The target is a thioredoxin domain-containing protein from Bacilli.

Target sequence: MEPFKELPNMNEIEAFVLNHKLAFLFISKPNCSVCHSLLPQIKTVMKQYPQIKTGQVNTDHVPEIAGRYNIFTVPVLILFYQGKEYLREARFVPIAPFNEKIKRIVDGVNN

Starting nanobody sequence: QVQLVETGGGLVQTGGSLRLSCKASGRTLSDYVVGWFRQAPGKERDFVAKIKWSDGSTTYADSVKGRFTISRDNASNMVYLLMNNLKPEDTAVYYCAARLAFLRGSTGELFYFYWGQGTQVTVSS

Computed backbone of the complex, before any changes:
């Protein structure tokens, strides 16, 4: 599966979250400069963790995601483990603390 | 990472009291929530109580509120579960468990990465 493949509808998003042990969503919109600046940095971090399957969601294409996952701003980053929301970050995400949290989760689930 | 060892289980009569201890080692607990779970014969593992290490805040399952008290000792890296007014329904293997404090979710066992081996508590009528 291509890293950060766009998930075009709610059915594919829900299947993605349920079908992967560790699933990560980058939720954004085209007119979001913070999203555009953050995504390349998140991609670099997530390359370190190939066990986490990654996807992205354009809220203009999937507006119902806001109600489903309580999205009030973009970007929103959500890590799921076995379909349960483990970590959520929004808007301005410092990269080093984010990477540390991901690493500790990965280490914990692999123990 | 974090190693947990429970002690203090045993046989006690209805109405009695027992204190369980959980020794944590391998890492400081400052970023962790420590909890107790229990598994009765033939049942799934259930949440009992948890304590957030950083501020000491506690949460209890409804079935044990007012009877059980979770506490911690920073100096010794110990977590305690004081169980008062025990009932036969409290008979179970009790597990100490730890999770990262920053995780979403609350009481589900899926959020706990580190588990002790368990200690048997038997409450006789």
């Amino acid at each position: 599966m291509e890293p950060f493949k766009e998930l075009p509808n709610m059915n594919e998003i829900e299947a993605f979250v349920l079908n992967h042990k560790l699933a990560f969503l980058f939720i954004s919109k085209p007119n979001c400069s913070v999203c555009h600046s953050l995504l390349p940095q998140i991609k670099t971090v997530m390359k370190q963790y190939p066990q986490i399957k990654t996807g992205q969601v354009n809220t203009d294409h999937v507006p119902e995601i806001a109600g489903r996952y309580n999205i009030f701003t973009v970007p929103v980053l959500i890590l799921f483990y076995q379909g349960k929301e483990y970590l959520r970050e929004a808007r301005f995400v410092p990269i080093a603390p984010f990477n540390e949290k991901i690493k500790r989760i990965v280490d914990g689930v692999n123990n | 990472q974090v190693q947990l060892v429970e002690t203090g289980g045993g046989l006690v009569q209805t109405g009695g009291s027992l204190r369980l201890s959980c020794k944590a080692s391998g890492r400081t607990l400052s970023d962790y929530v420590v909890g107790w779970f229990r598994q009765a014969p033939g049942k799934e593992r259930d949440f009992v109580a948890k304590i957030k290490w950083s501020d000491g805040s506690t949460t209890y399952a409804d079935s044990v509120k007012g009877r059980f008290t979770i506490s911690r000792d920073n100096a010794s890296n110990m977590v305690y579960l004081l169980m008062n007014n025990l009932k036969p329904e409290d008979t179970a293997v009790y597990y100490c468990a730890a999770r990262l404090a920053f995780l979403r979710g609350s009481t589900g066992e899926l959020f706990y990465f580190y588990w002790g081996q368990g200690t048997q508590v038997t409450v006789s009528s």

All structures and binding outcomes described here are computed predictions, not measurements.

## Variant 1: D31G

D31G, in CDR1, makes the nanobody a far poorer predicted binder than the starting design. The binder's Asp31 lies against the target's helical Arg104 and forms a salt bridge with it. Glycine offers neither a charge nor a side chain, and the variant cannot be docked reliably, which suggests that this pairing helps anchor the complex.

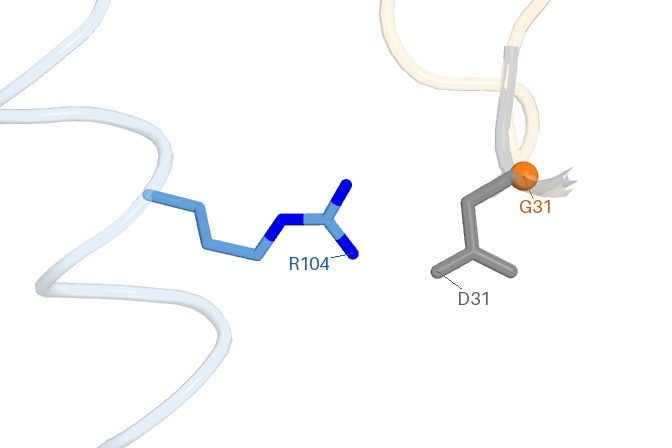
D31G overlaid on the earlier pose near target Arg104, with the old side chain in gray, the new residue in orange and the target in blue. The close-ups each come from a single predicted structure, whose polar contacts are dashed; some don't hold up in repeat predictions, and the text doesn't count them.

## Variant 2: D31N

With D31N, the design is again a far poorer predicted binder than the start, and its placement is uncertain. Asparagine keeps roughly the shape of aspartate and can still hydrogen bond, but it is neutral. Taken with the glycine result, this points to negative charge as what target Arg104 needs from this position.

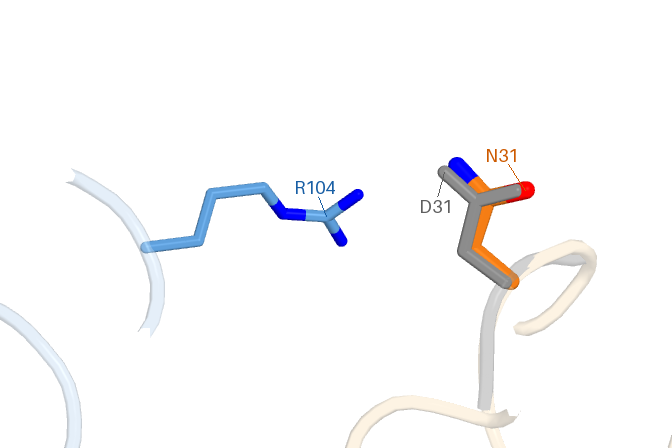
D31N overlaid on the earlier pose, beside target Arg104.

## Variant 3: L110M

L110M, in CDR3, gives a comparable predicted binder, so the starting design remains the current lead. Leucine touches target Tyr81, Gln82 and Lys84; methionine trades Gln82 for Tyr86 and keeps the backbone hydrogen bond to that tyrosine. This site appears to accept either hydrophobic side chain.

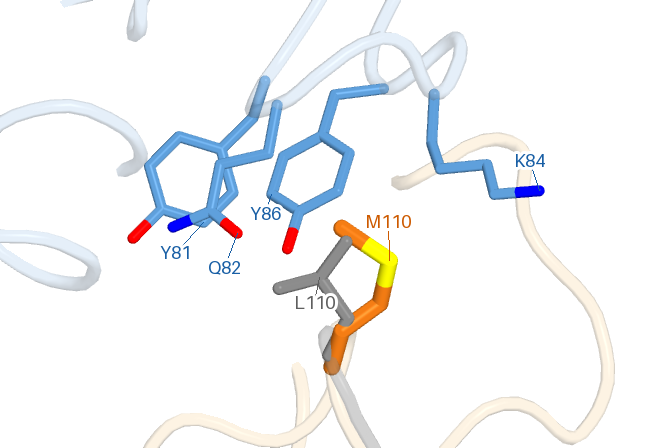
L110M among target Tyr81, Gln82, Lys84 and Tyr86.

## Variant 4: L100M/F111I/Y114F

The combination L100M/F111I/Y114F is a poorer predicted binder. Met100 keeps the contact with target Arg104 and adds Ile105, and Ile111 still meets target Tyr86. However, Phe114 lacks the tyrosine's contact with target Asn111. Elsewhere, the binder's Phe113 loses its backbone hydrogen bond to that asparagine, and Asp31 no longer packs against target Arg104. These losses may outweigh the gain, though no single edit can be blamed.

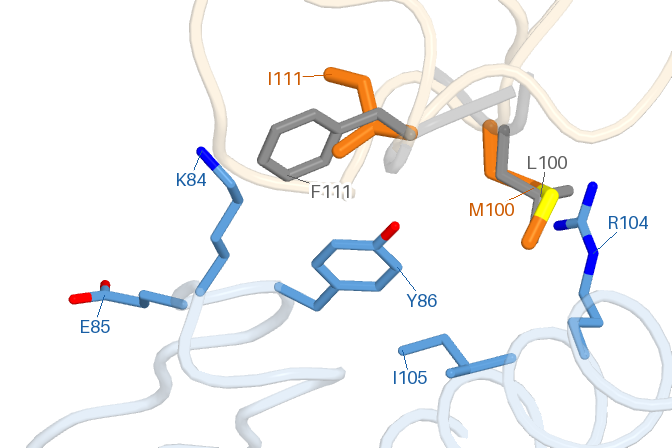
L100M and F111I with target Lys84, Glu85, Tyr86, Arg104 and Ile105.

## Variant 5: L103I

L103I yields a poorer predicted binder than the current lead. Both isomers rest against target Tyr86 and Ile105, so the contacts do not explain the difference. One possibility is that isoleucine, which branches next to the backbone, fits this part of the loop less comfortably.

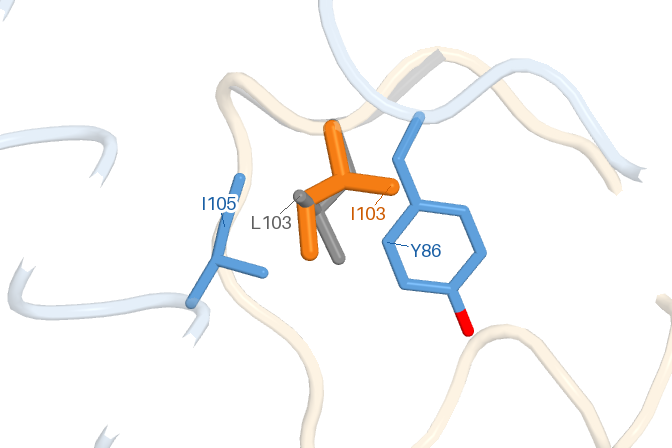
L103I beside target Tyr86 and Ile105.

## Variant 6: L100I/Y114L

L100I/Y114L is a much poorer predicted binder, with no dependable placement on the target. In the current lead, Leu100 lies along target Arg104 and Tyr114 meets target Asn111. Altered branching at the first position or loss of the aromatic ring at the second could be responsible, but their effects cannot be separated.

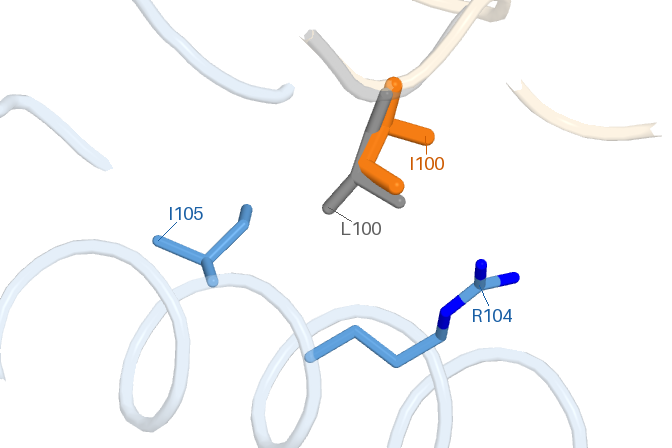
L100I overlaid on the earlier pose, near target Arg104 and Ile105.

## Variant 7: L103M/R104V/T107N

L103M/R104V/T107N produces a better predicted binder and becomes the current lead, with all three edits carried forward. The binder's own Arg104 has mixed interactions along the target strand from Glu85 to Arg88: it forms a salt bridge with Glu85 but also brings its positive charge close to Arg88. Valine gives up the salt bridge and removes that likely repulsion. It still touches target Glu85 and Tyr86 and keeps the main-chain hydrogen bond with Tyr86.

Met103 retains leucine's contacts with target Tyr86 and Ile105, while binder position 107 makes no lasting contact as either residue. Relief of repulsion, along with valine's preference for an extended backbone, is a plausible explanation, although the edits are only tested together.

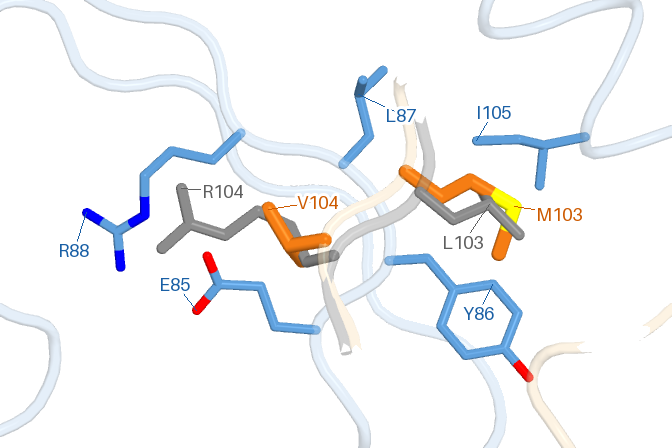
R104V and L103M with target Glu85, Tyr86, Leu87, Arg88 and Ile105.

## Variant 8: L110Y/F111Y/F113E

Adding L110Y/F111Y/F113E leaves a far poorer predicted binder that has no convincing docked arrangement. In the current lead, Leu110 and Phe111 together cover target Tyr81, Lys84 and Tyr86, while Phe113 sits against target Tyr86, Ile105, Gly108 and Val109. Putting a glutamate on that largely hydrophobic surface is probably costly, though the two new tyrosines may also contribute.

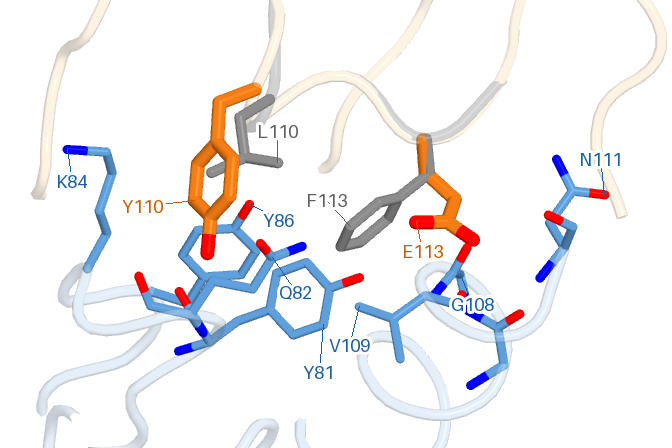
L110Y and F113E overlaid on the earlier pose, with target Tyr81, Gln82, Lys84, Tyr86, Asp107, Gly108, Val109 and Asn111.

## Variant 9: F111I

On its own, F111I makes a far poorer predicted binder. The binder's Phe111 lies against both Lys84 and Tyr86 of the target. Isoleucine keeps the Tyr86 contact and even gains a backbone hydrogen bond to it, but no longer reaches Lys84. A broad aromatic face seems to span these residues better than a short, branched side chain.

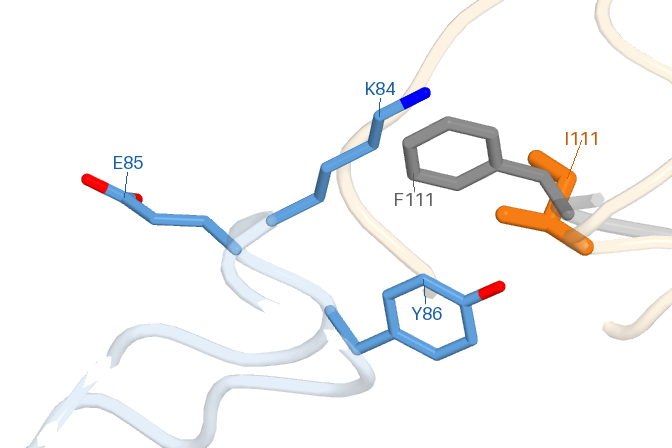
F111I beside target Lys84, Glu85 and Tyr86.

## Variant 10: F111W

F111W gives a better predicted binder and joins the current lead. Tryptophan preserves the packing against target Lys84 and Tyr86 and adds a hydrogen bond to the backbone of Glu85, something a phenylalanine ring cannot offer. The binder's Arg27 also ceases to sit near the like-charged target Arg104. The larger ring, the new bond and the reduced repulsion could each play a part.

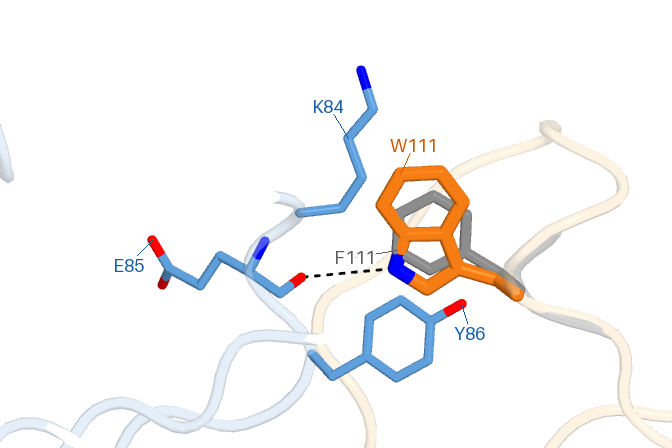
F111W beside target Lys84, Glu85 and Tyr86.

## Variant 11: G105D/G108D

With G105D/G108D, the nanobody is a better predicted binder, and both edits pass into the current lead. Neither binder glycine makes a persistent contact with the target. Asp108 now forms a salt bridge with target Lys84, whereas Asp105 still has no regular partner. The new charge pair is the likeliest source of the gain, though replacing glycines may also stiffen the loop. The improvement comes even though Trp111 loses its hydrogen bond to target Glu85.

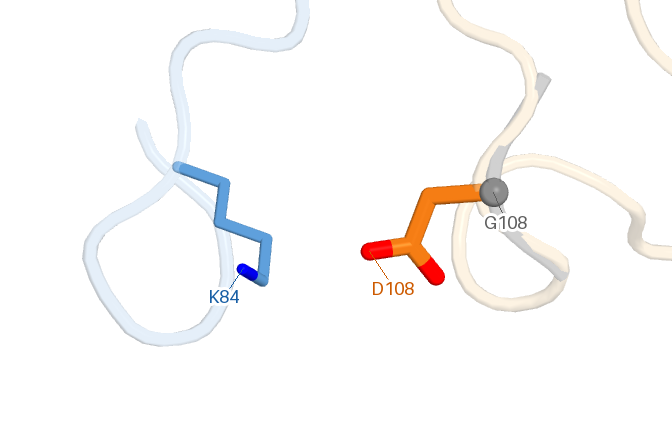
G108D next to target Lys84.

## Variant 12: D31E/F102L/Y114V

D31E/F102L/Y114V turns the current lead into a much poorer predicted binder whose position on the target is unresolved. Glutamate keeps the charge of Asp31 but lengthens the side chain that pairs with target Arg104. Leucine removes the ring that Phe102 lays against target Leu87, Lys101, Arg104 and Ile105, and valine shortens the residue facing target Asn111. Any of these could matter.

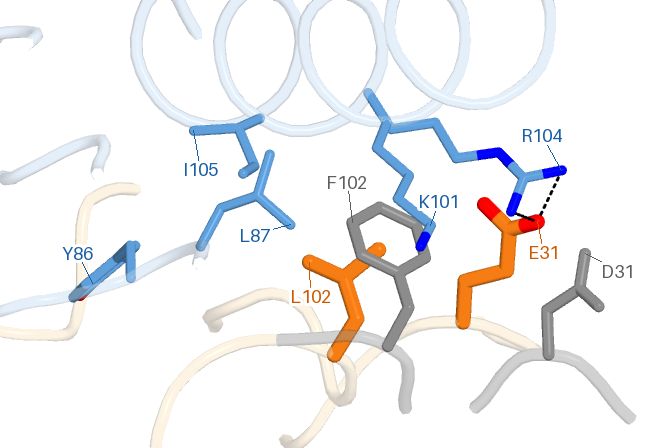
F102L and D31E with target Tyr86, Leu87, Lys101, Arg104 and Ile105.

## Variant 13: F102S/V104Q

F102S/V104Q is a far poorer predicted binder, and it docks differently. Where Phe102 bridges the target's strand and helix, Ser102 touches only Glu85 and hydrogen bonds to its backbone. Gln104 has a backbone hydrogen bond to target Tyr86 but lacks valine's packing along Glu85, Tyr86 and Leu87. Together, the polar replacements probably remove the hydrophobic surface that holds CDR3 in place.

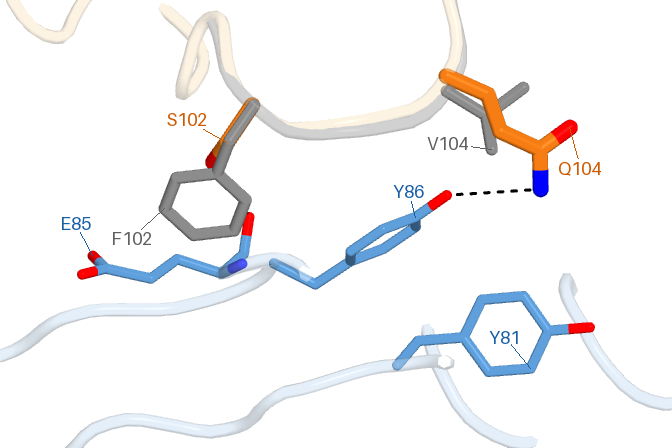
F102S and V104Q, with the old binder overlaid on the new pose, near target Tyr81, Glu85 and Tyr86.

## Variant 14: E109P/W111F

E109P/W111F is neither a better nor a poorer predicted binder, and the current lead stands. Binder position 109 has no stable target contact before or after. Phe111 meets target Lys84 and Tyr86 as tryptophan does and also touches Glu85, while Asp108 gains packing against Lys84. Tryptophan's earlier advantage may depend on its surroundings, or the proline may offset its loss.

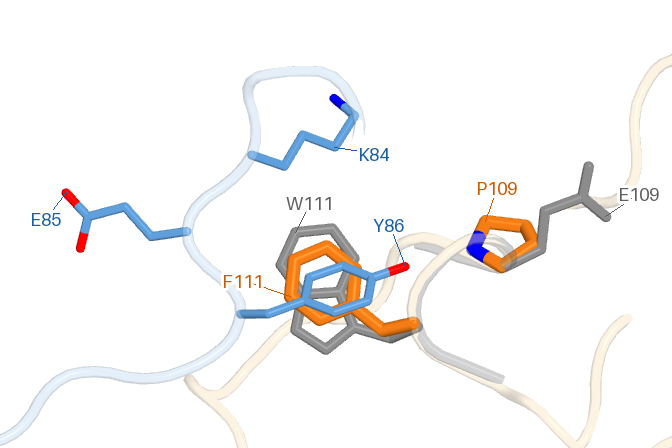
W111F and E109P with target Lys84, Glu85 and Tyr86.

## Variant 15: V104P

V104P results in a far poorer predicted binder. The binder's Val104 runs along target Glu85, Tyr86 and Leu87, pairing its backbone with that of Tyr86. Proline touches only Tyr86, and the hydrogen bond disappears. Because proline has no amide hydrogen and restricts the backbone, this suggests that the main-chain pairing, shared by arginine and valine, is central here.

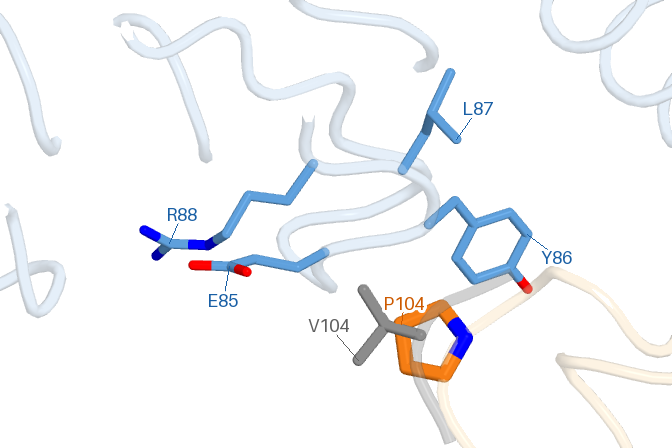
V104P along target Glu85, Tyr86, Leu87 and Arg88.

## Variant 16: L100W

The L100W variant is a poorer predicted binder. Tryptophan contacts target Arg104 just as leucine does, but other binder residues lose out. Asp31 stops packing against that arginine, Tyr32 loses its hydrogen bond to it, and Met103 loses contact with target Ile105. The bulky ring appears to disturb a closely fitted site.

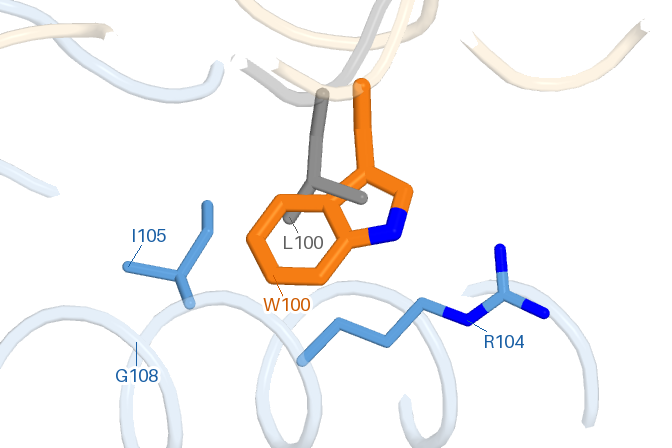
L100W near target Arg104, Ile105 and Gly108.

## Variant 17: Y32F/D108E/F113L

Y32F/D108E/F113L makes a much poorer predicted binder, for which no trustworthy complex emerges. Phe32 lacks the hydroxyl with which tyrosine can hydrogen bond to target Arg104. Glu108 lengthens the partner of target Lys84, and Leu113 offers less surface to target Tyr86, Ile105, Gly108 and Val109. Each edit looks conservative, yet each alters an existing interaction, and their individual costs are unknown.

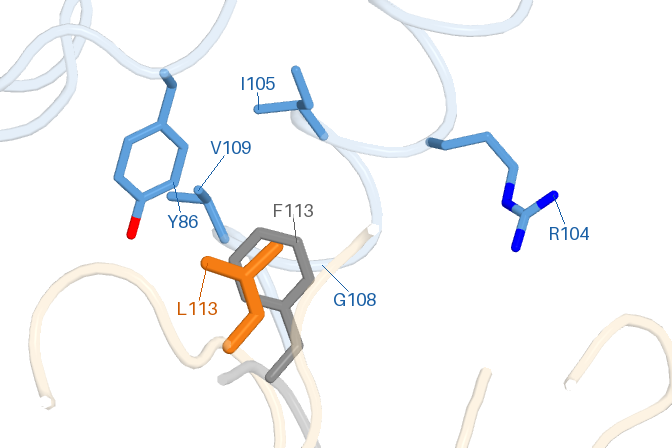
F113L with target Tyr86, Arg104, Ile105, Gly108 and Val109.

## Variant 18: L100D/L110V

L100D/L110V is a far poorer predicted binder than the current lead. Asp100 replaces leucine's packing against target Arg104 with a salt bridge, but the binder's Asp31 loses its own packing there and Arg27 comes close to the same positive charge. Val110 keeps the backbone hydrogen bond to target Tyr86 while losing Tyr81, Gln82 and Lys84. The added salt bridge apparently cannot make up for these changes.

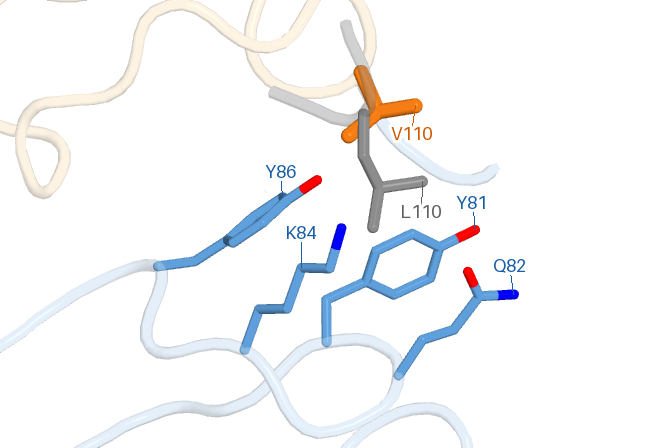
L110V with target Tyr81, Gln82, Lys84 and Tyr86.

## The final design

The best design overall is variant 11, which carries L103M/R104V/G105D/T107N/G108D/F111W. It is a far better predicted binder than the starting nanobody, and its interface is modelled with confidence.

Final sequence: QVQLVETGGGLVQTGGSLRLSCKASGRTLSDYVVGWFRQAPGKERDFVAKIKWSDGSTTYADSVKGRFTISRDNASNMVYLLMNNLKPEDTAVYYCAARLAFMVDSNDELWYFYWGQGTQVTVSS

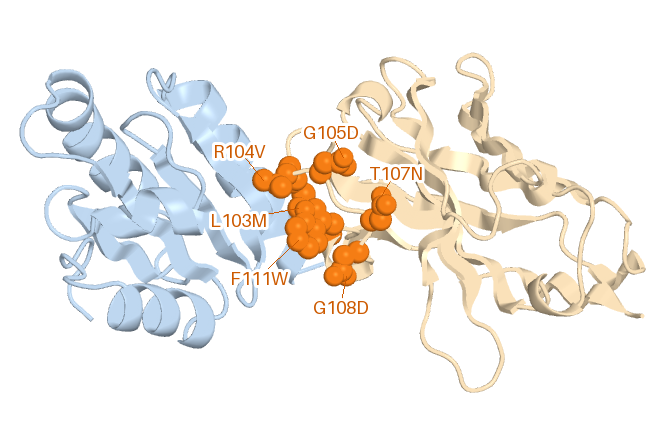
The whole final complex, with the target in pale blue, the binder in pale orange and the side chains that differ from the start as orange spheres.

## What this target wants from a binder

The predictions favor a hydrophobic CDR3 that spans the target's strand at Tyr86 and Leu87 and its helix around Ile105. The binder's Phe102 and Phe113 cover this surface, with Met103 alongside. Every variant replacing either ring is a far poorer predicted binder, although each also carries other edits. Along the strand, the preferred binder residues are tryptophan or phenylalanine at 111, leucine or methionine at 110, and a residue such as valine at 104 that can pair its backbone with target Tyr86.

Around this core, the predictions favor well-placed negative charge: Asp31 facing target Arg104, supported by Tyr32 and Leu100, and probably Asp108 facing target Lys84. In the binder, they disfavor neutralizing position 31, proline at 104, isoleucine at 103 or 111, and tryptophan at 100. More tentatively, they argue against positive charge near the target's arginines and against giving up hydrophobic packing to gain another salt bridge.